# Editing a nanobody against a Chryseobacterium plasmid stabilization protein

The site on this plasmid stabilization system protein from the Chryseobacterium group posed a mixed chemical problem. Aromatic and aliphatic side chains lay among lysines and arginines, so a binder had to cover greasy surface while accommodating positive charge and exposed loop backbone. All structures and binding effects described here were computed, and none was measured.

Target sequence: MGCKAIISPVAKFNVREAVAYYKKVASLKVAQNFVKDYELTLQTILRSPFFQIYYKDFRGLPFKKYPYVIFYQIDEEQKLIYVKGVFHGRQNTSKRPV

Starting nanobody: QVQLAESGGGLVQAGGSLRLSCAASGRTDGIMIMGWFRQAPGKERDFVAGIFVQGGITYYADSVKGRFTITRDNYKNTLYLQMDSLKPEDTAVYYCKGIEYLEDTRKLVPVWGQGTLVTVSS

This is the structural model for those sequences.
């Protein structure tokens, strides 16, 4: 049943930048909790990927704790999930809640 | 609330060009995706083009690829659709759509404009 994730270079960069941000403005623990929230959100997608379609065949799933969203596409034939971006819900990131 | 207002529709001859605009107002910093849809008479609303606000990744319906270009002005919070090589089949009401992140509920919700009519005559 499981799908496999393909994480784009953009999405990898998005995650690295978020981790660096939380390490800098908060703590290592806050950054570690961000990674846990990311991993749990991705696991939810891989187990049950058919969440709401927003544009064409793009879907998005918000994190549970942090104000981020994973945007992805599905290749049903190959059982692949293409993670296209991991974006903060607000365009201005100068003040981010924990 | 976010509000979307389209403009730039009109009558144009086949082979011609039009540029549509969609101005976003209100609390626009939560808009994560913007795009264009169209509805021809008697048909359902179809996807035309979309853009991720962060990173600028664009995507298009196959029927408009190579003829239409979506862009966004970050400073004006305005989405554009440049439509070239127009065909009678492009006749429709064009709608701007945004996907807004609601931080309080951690949900994504759609917002639609009211539409602008494009008529392409042969």
């Amino acid at each position: 049943m499981g799908c496999k994730a393909i994480i784009s270079p953009v999405a990898k960069f998005n995650v690295r930048e978020a981790v660096a941000y939380y390490k800098k403005v908060a703590s290592l623990k806050v950054a570690q909790n961000f990674v846990k929230d990311y991993e749990l959100t991705l696991q939810t997608i891989l187990r049950s990927p058919f969440f709401q379609i927003y544009y064409k065949d793009f879907r998005g799933l918000p994190f549970k704790k942090y104000p981020y969203v994973i945007f992805y596409q599905i290749d049903e034939e190959q059982k692949l999930i293409y993670v296209k971006g991991v974006f903060h819900g607000r365009q201005n990131t100068s003040k981010r809640p924990v | 609330q976010v509000q979307l207002a389209e403009s730039g529709g009109g009558l144009v001859q086949a082979g011609g060009s039009l540029r549509l605009s969609c101005a976003a107002s209100g609390r626009t910093d939560g808009i994560m995706i913007m795009g264009w849809f169209r509805q021809a008479p008697g048909k359902e609303r179809d996807f035309v083009a979309g853009i991720f606000v962060q990173g600028g990744i664009t995507y298009y319906a196959d029927s408009v690829k190579g003829r239409f270009t979506i862009t966004r002005d970050n400073y004006k919070n305005t989405l554009y659709l440049q439509m070239d090589s127009l065909k009678p089949e492009d006749t429709a009401v064009y709608y701007c759509k945004g996907i807004e992140y609601l931080e309080d509920t951690r949900k994504l919700v759609p917002v639609w404009g009211q539409g602008t009519l494009v008529t392409v005559s042969s």

Residues were numbered sequentially along each chain, without an antibody numbering scheme. Every edit was made to the nanobody and compared with the template, the best design up to that step.

## Step 1: Y101->P

Y101 in CDR3 lay against target P67, V69 and G89. With proline there, the design was predicted to bind far worse and was dropped. Proline only grazed target G89 and Q91, the pose shifted, and CDR1 lost its backbone hydrogen bonds to Q91. Removing the broad ring and constraining the backbone could both have contributed.

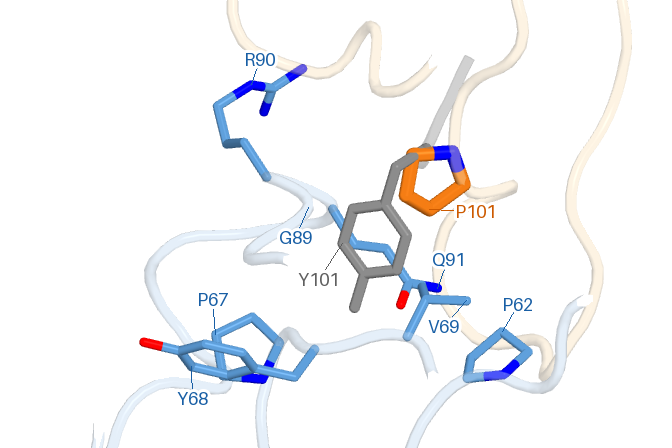
Y101->P near target P67, V69 and G89, with the old side chain gray, the new one orange and target residues blue. Here and below, any dashes link polar atoms that lie close in one sampled model; the description keeps to bonds found in a majority of the models.

## Step 2: D29->G

D29 in CDR1 formed a salt bridge with target R90 and a backbone hydrogen bond with Q91. Glycine performed about the same in silico, so the template stayed. The backbone bond survived and binder R72 gained a hydrogen bond to target Q91, suggesting that the salt bridge was dispensable.

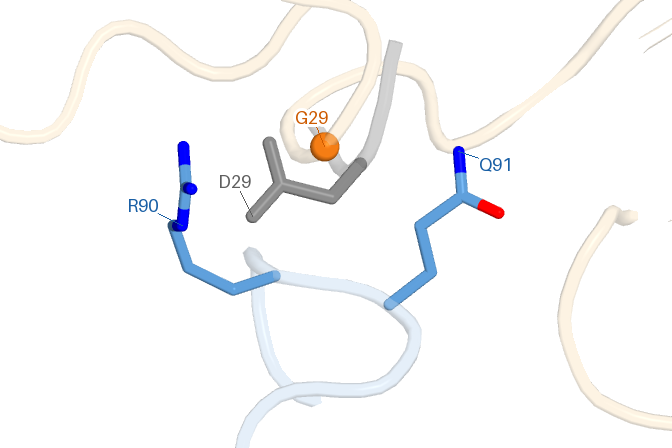
D29->G beside target R90 and Q91.

## Step 3: G50->I

G50 in CDR2 had no consistent contact with the target. Isoleucine left predicted binding essentially unchanged and was not adopted. It reached target Y55 and F58, but this added hydrophobic contact brought no evident benefit.

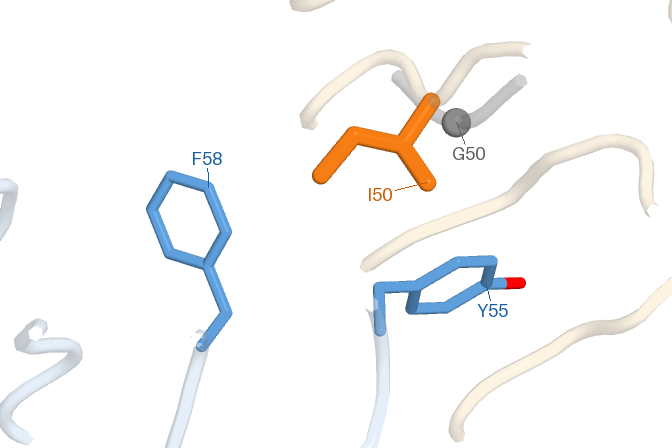
G50->I beside target Y55 and F58.

## Step 4: M32->V and I33->A

In CDR1, M32 touched target V69, F71, F87 and G89, while I33 touched Y55 and F71. The pair underperformed in silico and was discarded. Valine retained only target F71 and G89, and alanine only Y55. The shorter side chains probably left the hydrophobic surface underfilled, though their separate effects were unknown.

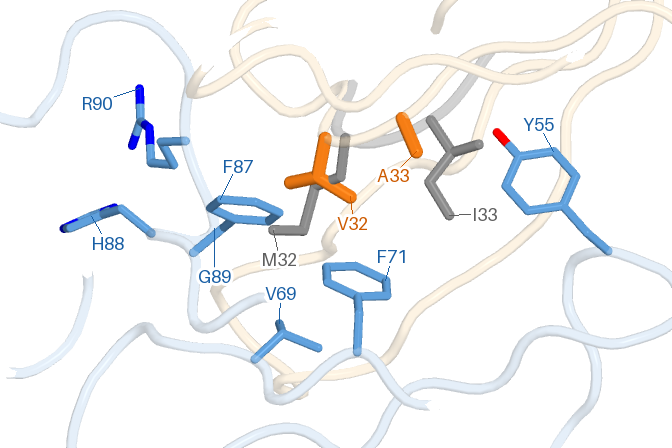
M32->V and I33->A near target Y55, V69, F71 and F87.

## Step 5: Y101->S

The Y101 ring, resting on target P67, V69 and G89, was exchanged for serine. Predicted binding was far worse, and tyrosine stayed. No reliable pose emerged. Since serine lacks proline's backbone constraint, the missing ring seemed the likeliest common cause in steps 1 and 5.

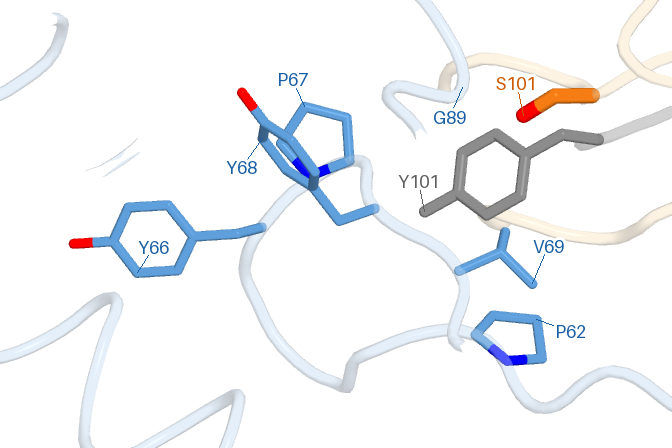
Y101->S with target P67, V69 and G89.

## Step 6: R106->D

R106 in CDR3 lay along target K65 and hydrogen-bonded to the backbone of K65 and Y66. Aspartate underperformed by a wide margin in silico and was rejected. It only brushed target P62, and binder T28 and I31 lost their bonds to target Q91. Despite the nearby lysines, a short acid apparently could not replace arginine's contact with this loop.

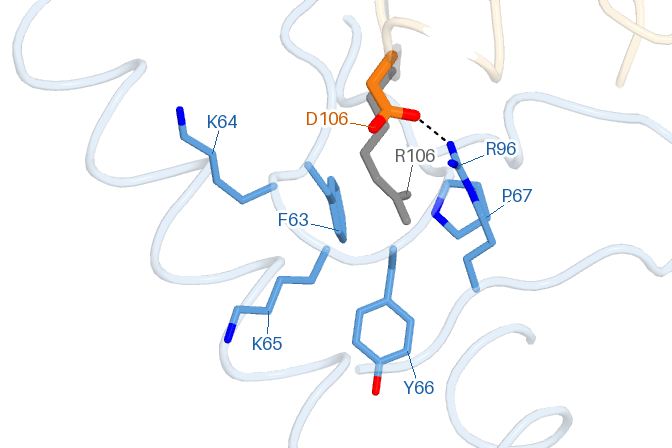
R106->D near target K64, K65 and Y66.

## Step 7: Y59->H

Y59 in CDR2 rested against target Y55 and F58. The histidine variant was predicted to bind better and became the template. It kept both contacts and added a hydrogen bond to target Y55. The smaller ring may have fitted more comfortably, although the bond's own contribution was not isolated.

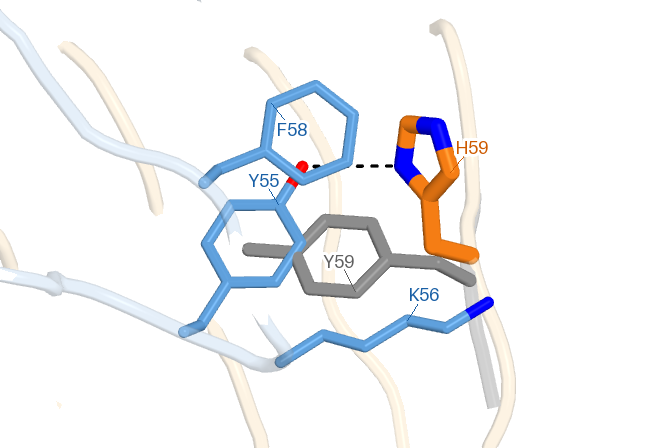
Y59->H beside target Y55, K56 and F58.

## Step 8: D29->T

In this template, D29 made only its backbone hydrogen bond to target Q91. Threonine made no appreciable difference in silico, and aspartate remained. The new side chain hydrogen-bonded to target R90 while the backbone bond persisted. As with glycine, side-chain identity seemed to matter little.

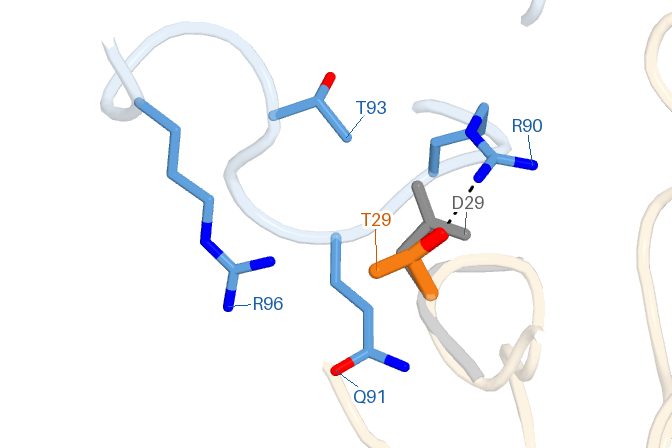
D29->T near target R90 and Q91.

## Step 9: G30->Y

G30 in CDR1 made only glancing contact with target G89. Tyrosine outperformed it in silico and was carried forward. The ring settled against target G89 and R90, although binder T28 lost its bond to Q91 and binder E103 its salt bridge to R90. Aromatic rings pair well with arginine, which plausibly outweighed those losses.

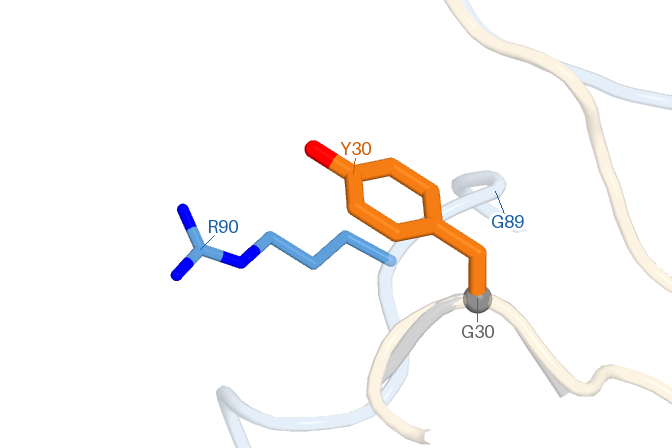
G30->Y beside target G89 and R90.

## Step 10: H59->G

H59 contacted target Y55 and F58 and hydrogen-bonded to Y55. Glycine was predicted to bind about equally well, so histidine stayed. Glycine scarcely reached target Y55, while binder R106 gained a bond to the target K64 backbone. The gain in step 7 may therefore have owed more to removing tyrosine's bulk than to the hydrogen bond.

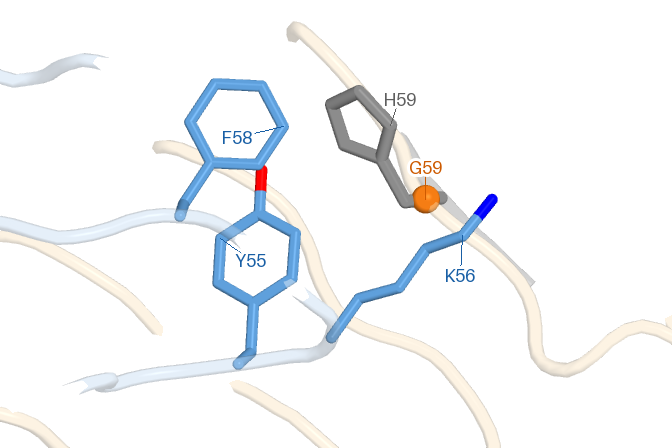
H59->G near target Y55 and F58.

## Step 11: Q54->I and H59->Y

In CDR2, Q54 touched target F87, and H59 engaged Y55 and F58. This combination was predicted to bind worse and was set aside. Isoleucine contacted target F87 and Q91, while the restored tyrosine kept only F58. The result agreed with tyrosine fitting poorly at 59, but isoleucine could have shared responsibility.

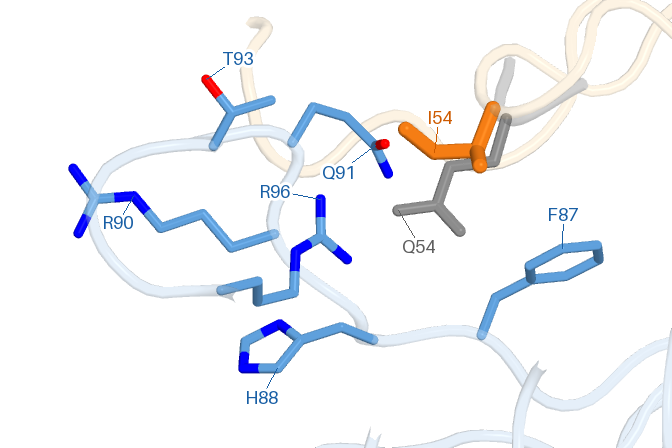
Q54->I near target F87, H88 and Q91.

## Step 12: Y101->H

Y101 still covered target P67, V69 and G89. Histidine underperformed in silico, leaving the template unchanged. It held target P67 and G89 but missed V69, and binder Y30 lost G89. The penalty was milder than with proline or serine, consistent with a smaller, more polar ring partly replacing tyrosine.

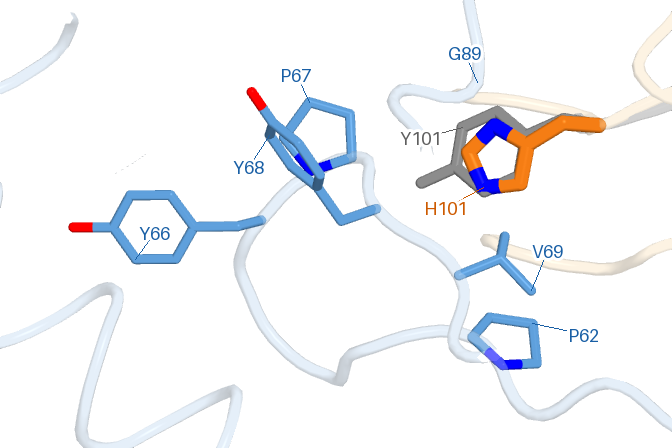
Y101->H beside target P67, V69 and G89.

## Step 13: I33->L and I99->V

I33 in CDR1 touched target Y55 and F71, and I99 in CDR3 touched Y54. Together the edits outperformed the template in silico, and both were kept. Leucine added target Y54 to its contacts and valine retained it, while binder Y30 lost target G89. The reshaped aliphatic pair may have fitted the rings better, but neither edit was tested alone.

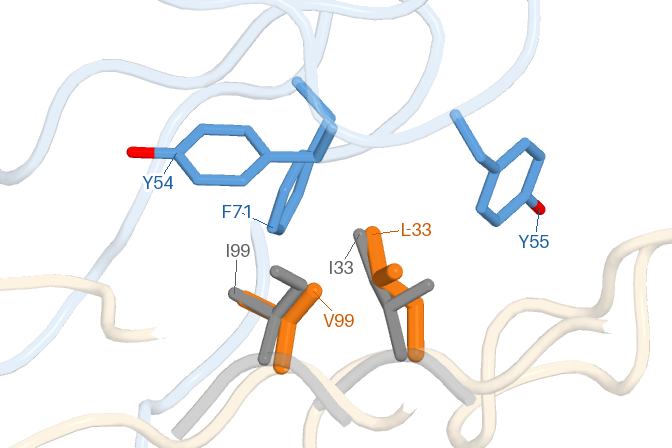
I33->L and I99->V among target Y54, Y55 and F71.

## Step 14: L33->Y and K97->Y

L33 contacted target Y54, Y55 and F71, while K97 in CDR3 hydrogen-bonded to the Y54 backbone. The double tyrosine variant was predicted to bind far worse and was abandoned. Binder Y33 touched only target Y55, whereas Y97 kept the bond and also lay against Y54. The added rings may have crowded this aromatic cluster.

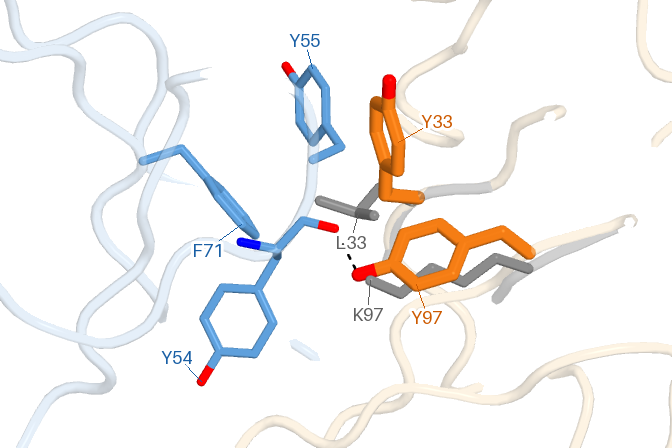
L33->Y and K97->Y near target Y54, Y55 and F71.

## Step 15: G50->Y and V99->L

G50 just grazed target Y55, and V99 rested on Y54. The pair underperformed in silico and was not retained. Tyrosine contacted target Y55 and F58, and leucine extended to F71, but binder H59 lost its hold on Y55 and F58. The new ring may have displaced histidine, though glycine's tolerance at 59 made that an incomplete explanation.

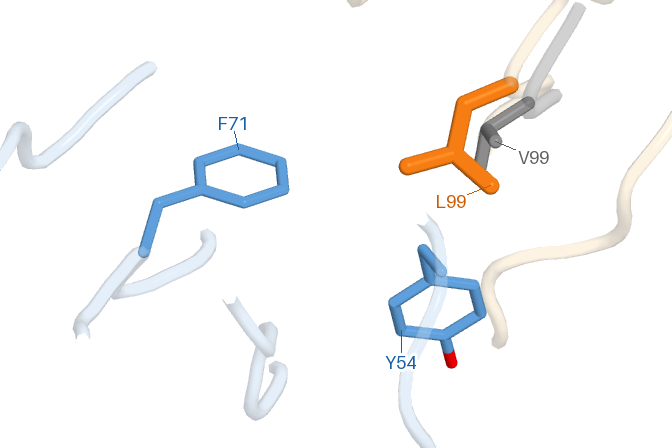
V99->L beside target Y54 and F71.

## Step 16: I57->D and R106->L

I57 in CDR2 touched target V10, while R106 lay along K65 and bonded to its backbone. Predicted binding was better, and this design became the template. Aspartate formed a salt bridge with target K84, leucine stayed against K65, and binder F52 gained K84 contact and a backbone bond to Y55. Charge pairing and nonpolar contact with lysine's stem were both plausible benefits, but could not be separated.

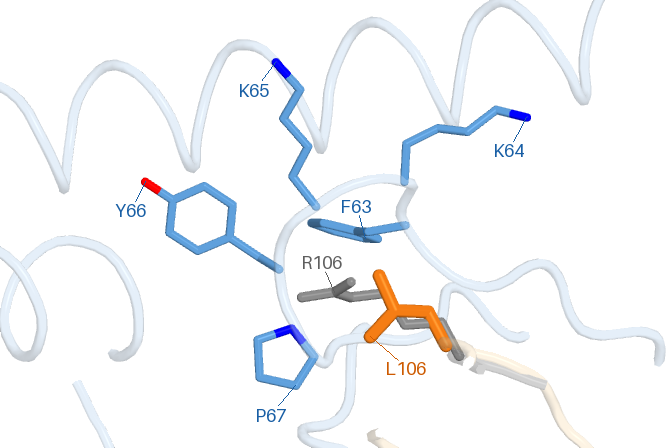
R106->L near target K64, K65 and Y66.

## Step 17: I51->T

I51 in CDR2 hydrogen-bonded to target Y55 through its backbone. Threonine was level with the template in silico and was not taken forward. The bond remained, as expected for an interaction that needed no particular side chain.

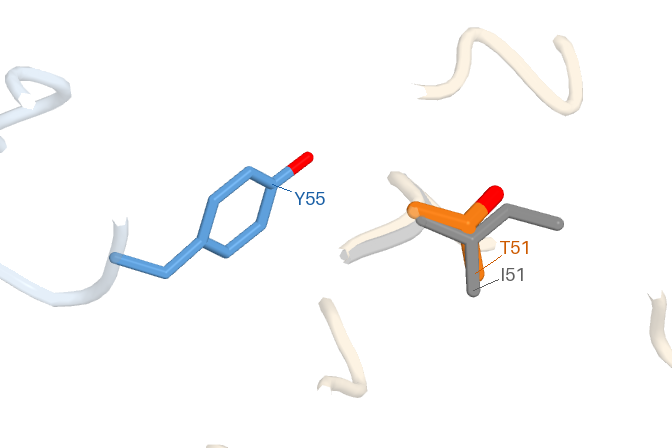
I51->T beside target Y55.

## Step 18: Y30->F and F52->I

Y30 lay against target R90, and F52 in CDR2 touched Y55, F58, F71, K84 and F87. The variant was predicted to bind worse and was dropped. Phenylalanine kept target R90, but isoleucine lost Y55 and K84, and binder I51 and H59 lost their bonds to Y55. This pointed toward the missing ring at 52, without excluding a role for the hydroxyl at 30.

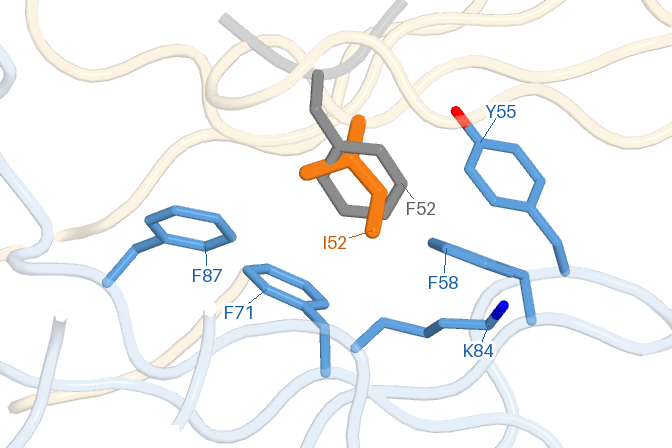
F52->I among target Y55, F58, F71, K84 and F87.

## The final design and what the target favored

The best design came from step 16 and carried G30->Y, I33->L, I57->D, Y59->H, I99->V and R106->L. It had a confidently modelled interface and was predicted to bind far better than the starting nanobody.

Final nanobody: QVQLAESGGGLVQAGGSLRLSCAASGRTDYIMLMGWFRQAPGKERDFVAGIFVQGGDTHYADSVKGRFTITRDNYKNTLYLQMDSLKPEDTAVYYCKGVEYLEDTLKLVPVWGQGTLVTVSS

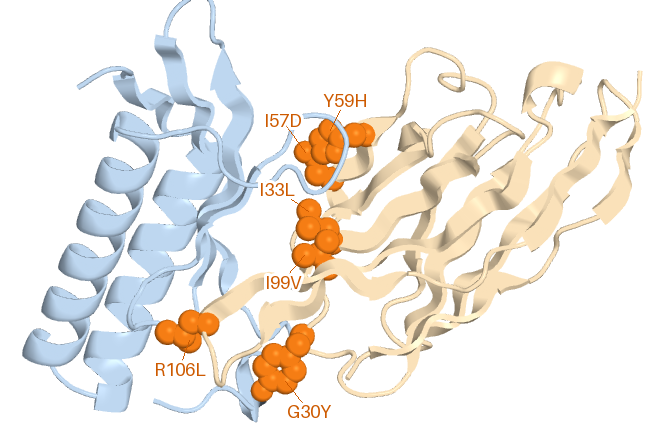
The final complex, with the target pale blue, the nanobody pale orange and side chains differing from the start as orange spheres.

The predictions favored close hydrophobic coverage of target Y54, Y55, F58, V69, F71 and F87. Binder M32, L33, F52, V99 and L108 supplied much of it, with framework F37 and F47 against target Y55. The clearest preference was for a large aromatic at binder 101, where tyrosine spanned target P67, V69 and G89.

Around this core, the predictions favored tyrosine at binder 30 against target R90 and, as a pair, aspartate at 57 facing K84 and leucine at 106 along K65. Histidine or glycine suited binder 59, while 29 and 51 tolerated the substitutions tried.

The models disfavored smaller residues at 101, aspartate at 106 and tyrosine at 59. Paired edits also cautioned against shortening 32 and 33, placing tyrosines at 33 and 97, enlarging 50 and 99 together, or removing the ring at 52. Throughout, an added contact alone was a poor guide to predicted binding.